# Nanobody mutations at the PrtN interface

The target is the pyocin activator protein PrtN from Pseudomonas: MKTAFILMAQYDGLAVIPLGRVCADYFPHLSPTKMKIKIACGEIRLPLIAMERSQKSSRGVHVADLAEYIDARRAEAQKGM

Starting nanobody, numbered sequentially along the chain: QVQLVESGGGLVQAGGSLRLSCAASGIILGIYLAGWYRQAPGKERELVAGIDSSGSDTYYADSVKGRFTISRDNAKNTVYLQMNSLKPEDTAVYYCAALSRRRDSKTYWGQGTQVTVSS

Co-folded model of the target and the binder:
Amino acid sequence: MKTAFILMAQYDGLAVIPLGRVCADYFPHLSPTKMKIKIACGEIRLPLIAMERSQKSSRGVHVADLAEYIDARRAEAQKGM
Amino acid sequence: QVQLVESGGGLVQAGGSLRLSCAASGIILGIYLAGWYRQAPGKERELVAGIDSSGSDTYYADSVKGRFTISRDNAKNTVYLQMNSLKPEDTAVYYCAALSRRRDSKTYWGQGTQVTVSS
Repeated sequence: MKTAFILMAQYDGLAVIPLGRVCADYFPHLSPTKMKIKIACGEIRLPLIAMERSQKSSRGVHVADLAEYIDARRAEAQKGM
Repeated sequence: QVQLVESGGGLVQAGGSLRLSCAASGIILGIYLAGWYRQAPGKERELVAGIDSSGSDTYYADSVKGRFTISRDNAKNTVYLQMNSLKPEDTAVYYCAALSRRRDSKTYWGQGTQVTVSS
């Protein structure tokens, strides 16, 4: 649960983090457009949340899902070492 | 209709203690992550303590570690912050927050309670 508390501190209690911020903070080599593509094709296992019902609505990532993704990447890195 | 109500703030001398309470209505607080945040004038809001839904896992900012204790009483739908060995630097408005681990929920915030620590 420690990762979730770190994200609560980093994002000042925001439950759904705008994709642009997630990319800037955790995927600095990906634009939000490239991030969406990689998620749609299954390369990045991170659920996206539509902020509104329209197809043009901005996307976000729930802090719990981001915490889970970070923990999964840490576990993979430790095994590969 | 969801309300988080903080109480227990006030004026206290350095070295003193206060206990903050956050009573929830409109939600079952026991399924939420809870946190106490604080904001001093001219500073950004910061998370000072967090607690998971069961109460088994907690987090403390380095500036309050060893002095503050977060706890919850799910039967009373309430989260607490015990603040000991208070310093003037702890002066701030303290906010309770409840954060769902479910995708569809938003964060709920209290109105804040003022804590003032005099030297």

The complexes are computer models, so every structure and binding outcome here is predicted rather than measured.

## CDR3 and its surroundings

What happens when the binder takes Gly35 to Glu and Ser105 to Arg? Gly35 grazes target Met8, and Ser105 grazes target Ala15 and His62.

Result: The pair is expected to hurt badly. The model finds no reliable bound arrangement, so neither mutation can be singled out, though a charged glutamate may fit poorly beside the nonpolar Met8.

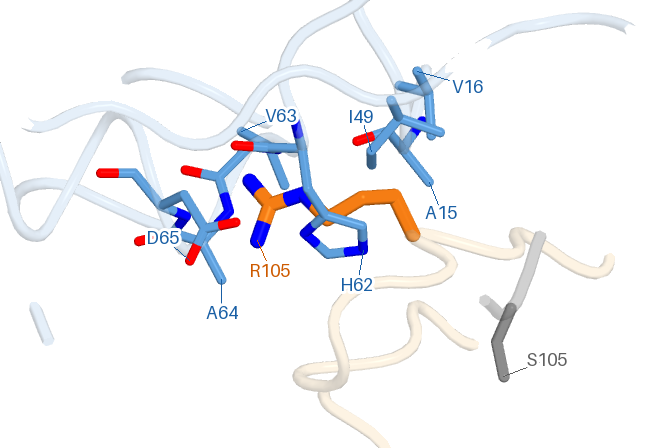
Ser105 to Arg laid onto the earlier pose, with the old side chain gray, the new one orange, and target residues including Ala15, His62 and Asp65 blue. Only one of the repeated predictions is pictured each time, with dashes for its possible hydrogen bonds; only those that persist from model to model count as bonds in the text.

How does the binder fare with Leu99 to Asp and Ser105 to Ala? Leu99 rests against target Met8 and Gly13, while Ser105 only brushes the target.

Result: This mutant is far less likely to bind, by the model, and cannot be placed with confidence. Putting a charge into a hydrophobic contact is the likelier cause.

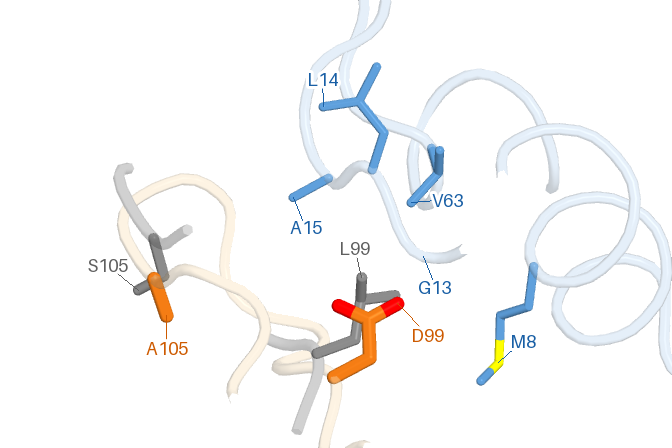
Leu99 to Asp and Ser105 to Ala, with target Met8, Gly13 and Ala15.

What does Lys106 to Arg do? This binder lysine makes only faint contact with target Ala15.

Result: Predicted binding is about the same, and the starting design remains the running best. Arginine keeps both the positive charge and the faint contact, which probably explains the small effect.

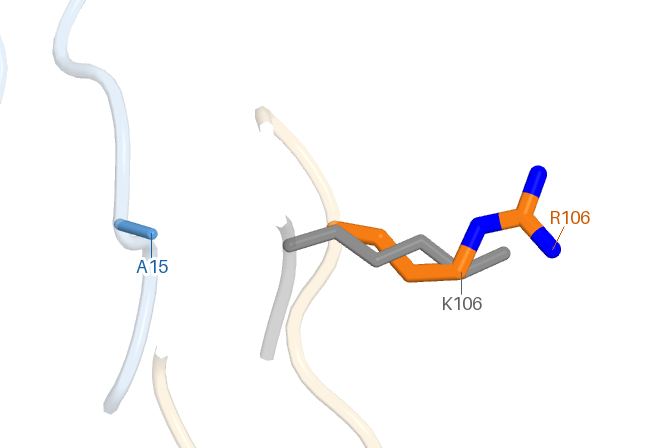
Lys106 to Arg beside target Ala15.

What follows from Arg103 to Trp with Thr107 to Phe? Binder Arg103 has no lasting partner on the target, whereas Thr107 hydrogen-bonds to the backbone of target Gly13.

Result: The mutations are predicted to destabilize the complex severely, leaving no dependable pose. Phenylalanine lacks threonine's hydroxyl and may crowd the target loop, but the tryptophan could also contribute.

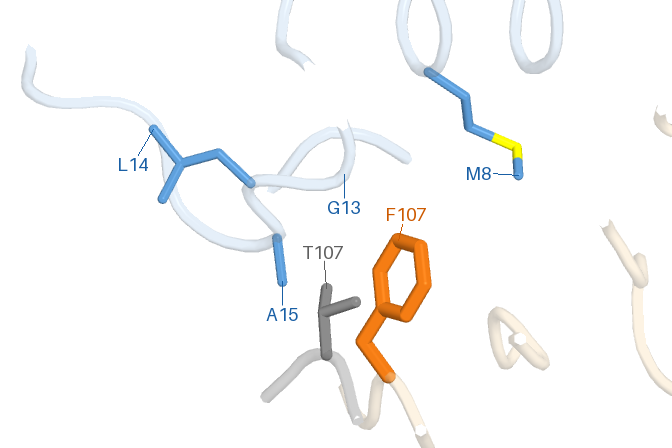
Thr107 to Phe near target Met8, Gly13, Leu14 and Ala15.

## The target helix at Phe5 and Met8

What is the effect of Leu33 to Gln with Ser100 to Tyr? Binder Leu33 nestles among target Met1, Phe5 and Met8, and Ser100 just reaches target His62.

Result: By the model, binding becomes much less likely, and no clear pose emerges. A polar amide plausibly suits this greasy patch less well than leucine does, although the tyrosine's share is unknown.

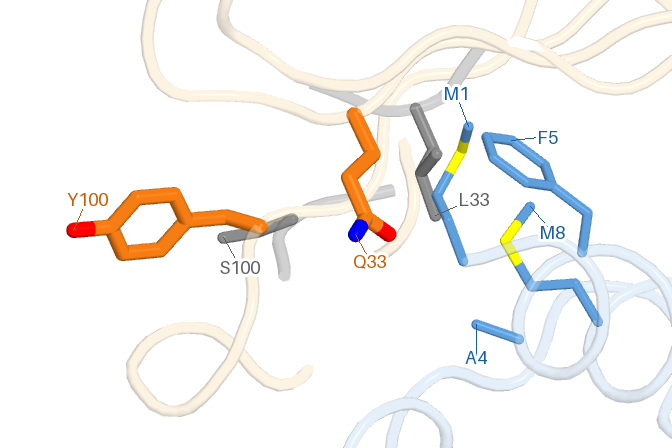
Leu33 to Gln and Ser100 to Tyr, with target Met1, Ala4, Phe5 and Met8.

What about Leu33 to Ile with Asp52 to Ile? Both binder residues touch target Met1, and Leu33 also meets Phe5 and Met8.

Result: This pair is expected to hurt. Ile33 retains only Met8, while Ile52 meets Phe5. Binder Asp57 also loses target Met1, and binder Trp109 loses target Asp12. Isoleucine branches closer to the backbone than leucine, so shape may matter at position 33 as well as hydrophobicity.

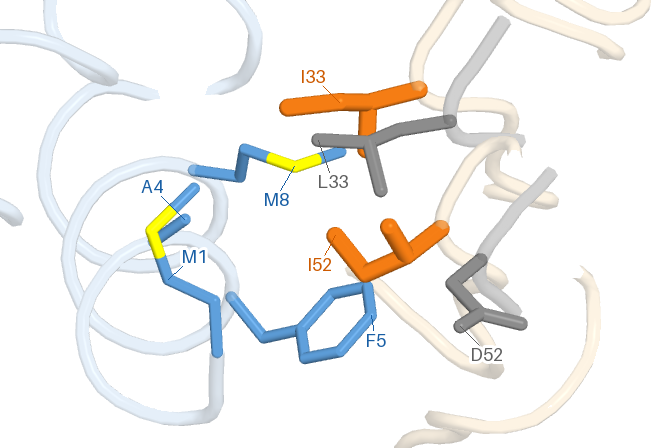
Leu33 to Ile and Asp52 to Ile, with target Met1, Phe5 and Met8.

How does Tyr59 to Leu play out? The binder's Tyr59, in CDR2, leans against target Phe5.

Result: On its own, this mutation is predicted to destabilize the complex greatly. The binder has no convincing placement. Since leucine is hydrophobic too, the loss suggests that Phe5 favors the reach and flat face of an aromatic ring.

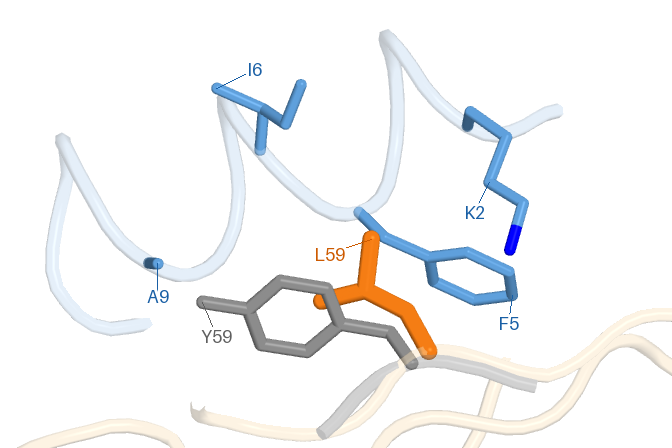
Tyr59 to Leu near target Lys2, Phe5, Ile6 and Ala9.

What comes of Gly50 to Arg with Arg103 to Gln? Binder Gly50 skims target Phe5, and Arg103 makes no persistent contact.

Result: The mutant is far less likely to bind, by the model, and its pose is unresolved. There may be no room for arginine beside Phe5, though a cost of replacing Arg103 cannot be excluded.

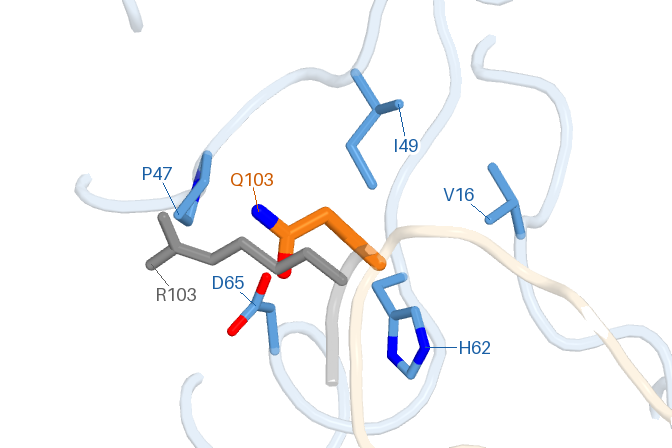
Arg103 to Gln laid onto the earlier pose, with target Val16, Ile49, His62 and Asp65.

## CDR3 between His62 and Met8

What does Ser100 to Val change? The binder's serine sits in marginal contact with target His62.

Result: The mutation is expected to help, and this mutant becomes the running best. Val100 hydrogen-bonds through its backbone to His62, and binder Thr107 gains a hydrogen bond to the backbone of target Ala15. Valine's side chain forms neither bond, so it may act by steadying CDR3 in a suitable shape.

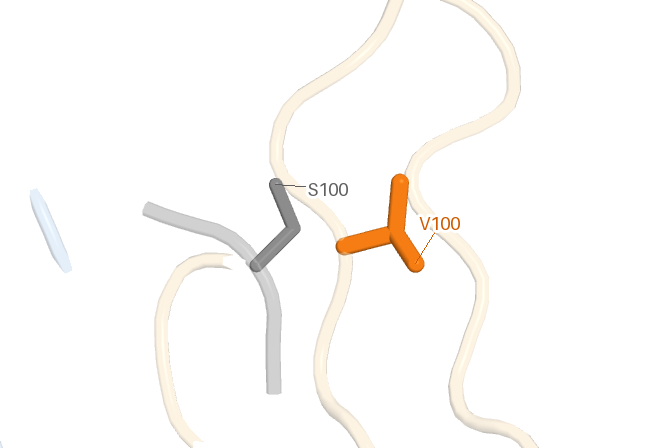
Close-up of Ser100 to Val.

With Val100 carried forward, what do Tyr59 to Val and Leu99 to Arg do? Binder Tyr59 contacts target Phe5, and Leu99 now lies against target Met8, Gly13 and Ala15.

Result: A large destabilization is predicted, with no trustworthy pose. Either mutation could be responsible, since one removes the ring beside Phe5 and the other brings a charge to a nonpolar surface.

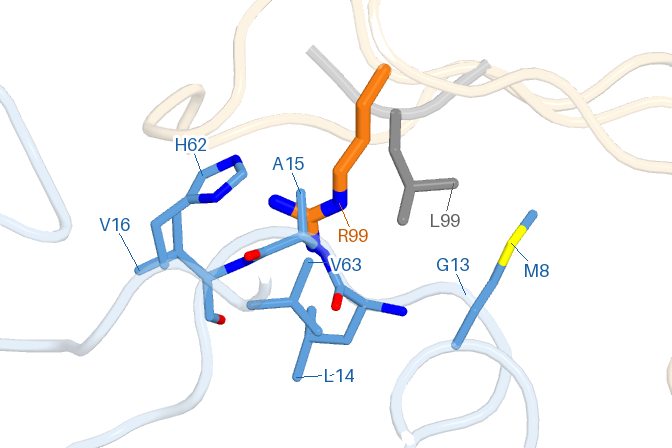
Leu99 to Arg laid onto the earlier pose, with target Met8, Gly13, Ala15 and His62.

## CDR1 and the target helix

How does Leu33 to Asp fare? In the running best, binder Leu33 fits against target Ala4, Phe5 and Met8.

Result: It is expected to hurt severely, and the model cannot settle on a complex. Here the effect belongs to position 33 alone. Aspartate would probably have to shed water against these nonpolar residues with no opposite charge to compensate.

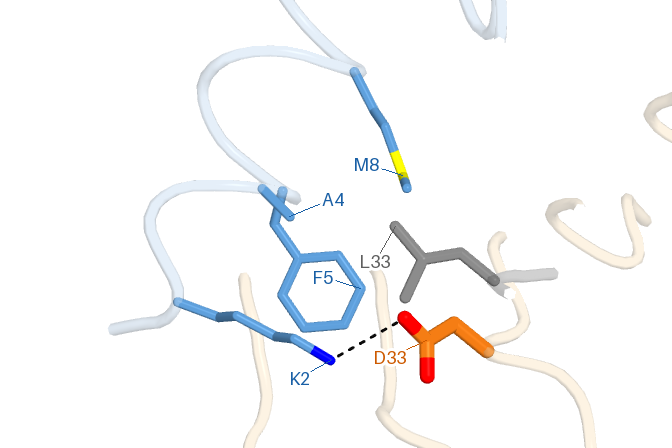
Leu33 to Asp near target Lys2, Ala4, Phe5 and Met8.

What if Leu33 to Ala is paired with Ala34 to Gly? Binder Leu33 spans target Ala4, Phe5 and Met8, while its neighbor Ala34 lightly touches Met8.

Result: The model makes this mutant much less likely to bind. Ala33 holds only Met8, and Gly34 grazes Phe5. Alanine seems too short to cover the patch, and glycine may also loosen the backbone.

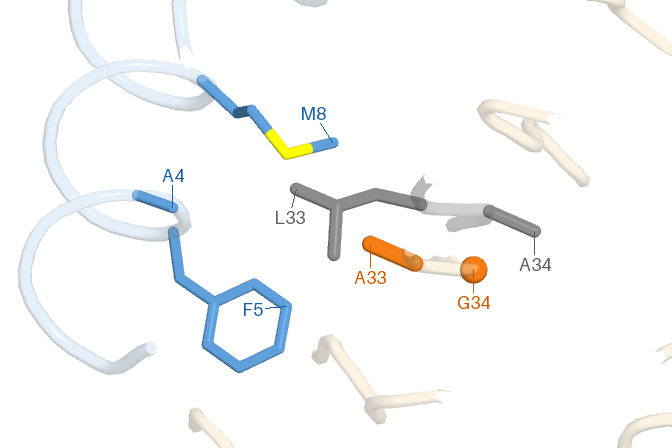
Leu33 to Ala and Ala34 to Gly, with target Ala4, Phe5 and Met8.

## Contacts across the three CDRs

What happens with Asp57 to Phe and Leu99 to Asp? Binder Asp57 brushes target Lys2 and Phe5, and Leu99 sits against target Met8, Gly13 and Ala15.

Result: Together they are predicted to destabilize the complex strongly, and its geometry is uncertain. Every mutant with a charge at position 99 fares similarly, which points to Asp99, although each also carries a second mutation.

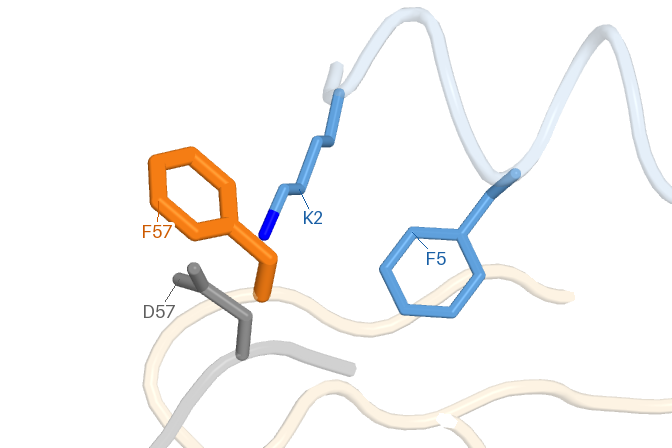
Asp57 to Phe beside target Lys2 and Phe5.

How do Arg101 to Lys and Thr107 to Lys affect the binder? Arg101 lies along target His62 and Ala64 and forms a salt bridge with Asp65. Thr107 hydrogen-bonds to the backbones of target Gly13 and Ala15.

Result: They are expected to hurt greatly, and no reliable pose remains. Lys101 keeps the charge but lacks arginine's broad hydrogen-bonding tip, while Lys107 may be too long to reproduce threonine's bonds.

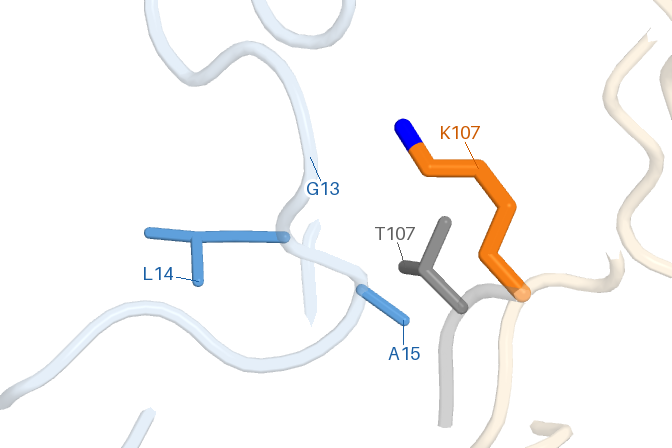
Thr107 to Lys beside target Gly13, Leu14 and Ala15.

What do Leu33 to Val and Gly35 to Tyr bring? Binder Leu33 covers target Ala4, Phe5 and Met8, and Gly35 scarcely reaches Met8.

Result: This mutant is less likely to bind, by the model. Val33 keeps only Phe5, while Tyr35 meets Phe5 and Met8. Binder Leu99 loses Met8, and Thr107 loses its bond to target Ala15, suggesting that the new ring gains its contacts by displacing others.

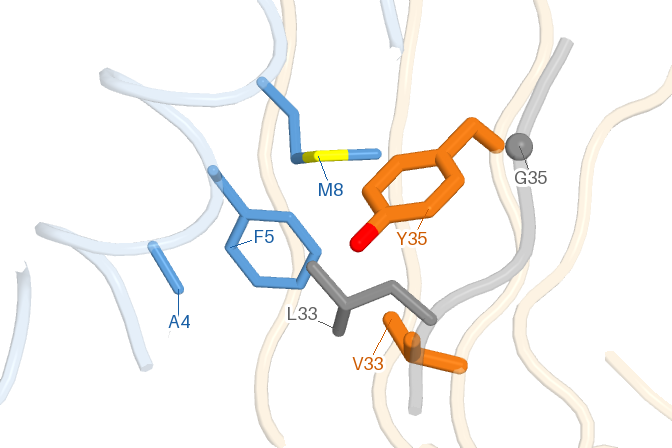
Leu33 to Val and Gly35 to Tyr, with target Ala4, Phe5 and Met8.

What is the effect of Asp52 to Ala with Lys106 to Gly? Binder Asp52 now only skims target Phe5, and Lys106 grazes target Ala15.

Result: The pair is predicted to stabilize the complex, and both mutations join the running best. Ala52 rests against target Met1, while Gly106 stays in faint contact with Ala15. Removing a charge beside the hydrophobic patch may help, as may glycine's freedom to bend CDR3, but their contributions cannot be separated.

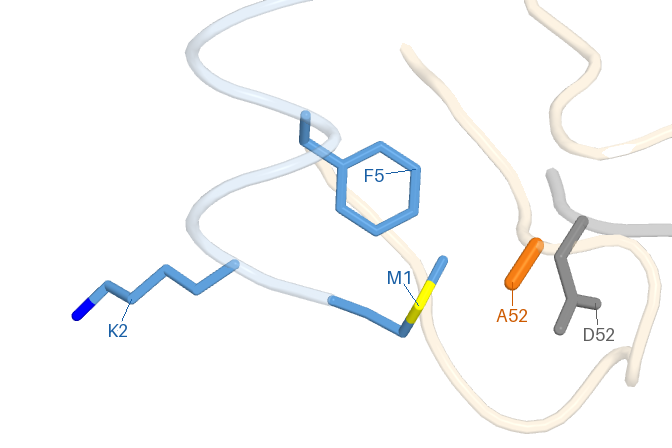
Asp52 to Ala near target Met1, Lys2 and Phe5.

## The whole interface

The best design overall carries Asp52 to Ala, Ser100 to Val and Lys106 to Gly: QVQLVESGGGLVQAGGSLRLSCAASGIILGIYLAGWYRQAPGKERELVAGIASSGSDTYYADSVKGRFTISRDNAKNTVYLQMNSLKPEDTAVYYCAALVRRRDSGTYWGQGTQVTVSS

By the model, it is far more likely to bind than the starting design, though confidence in its interface is only moderate.

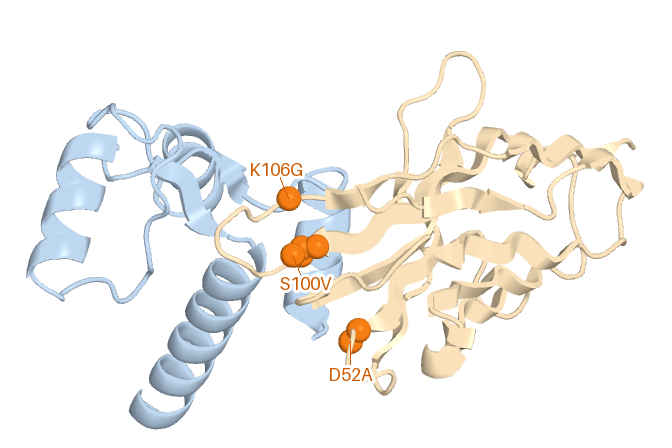
The final complex, with the target pale blue, the binder pale orange, and side chains that differ from the start as orange spheres.

The predictions favor a binder that covers the target's Phe5 and Met8 patch with well-fitted hydrophobic groups: leucine at 33, an aromatic ring at 59 and, less directly shown, a nonpolar residue at 99. Binder framework residues Tyr37, Leu47 and Trp109, none of them mutated, extend this surface toward target Ala9 and Gly13.

Polar contacts border the patch in the model. Binder Tyr37 and Thr107 hydrogen-bond to the target backbone, Arg45 pairs with target Asp12, and Arg101 pairs with target Asp65 and Glu68. Valine is favored at binder position 100, as is the combination of small residues at 52 and 106.

The predictions argue most directly against aspartate at 33 and leucine at 59. Paired mutations also caution against polar, shorter or differently branched residues at 33, charges at 99, large side chains in place of Gly35 or Gly50, and bulky replacements for Thr107.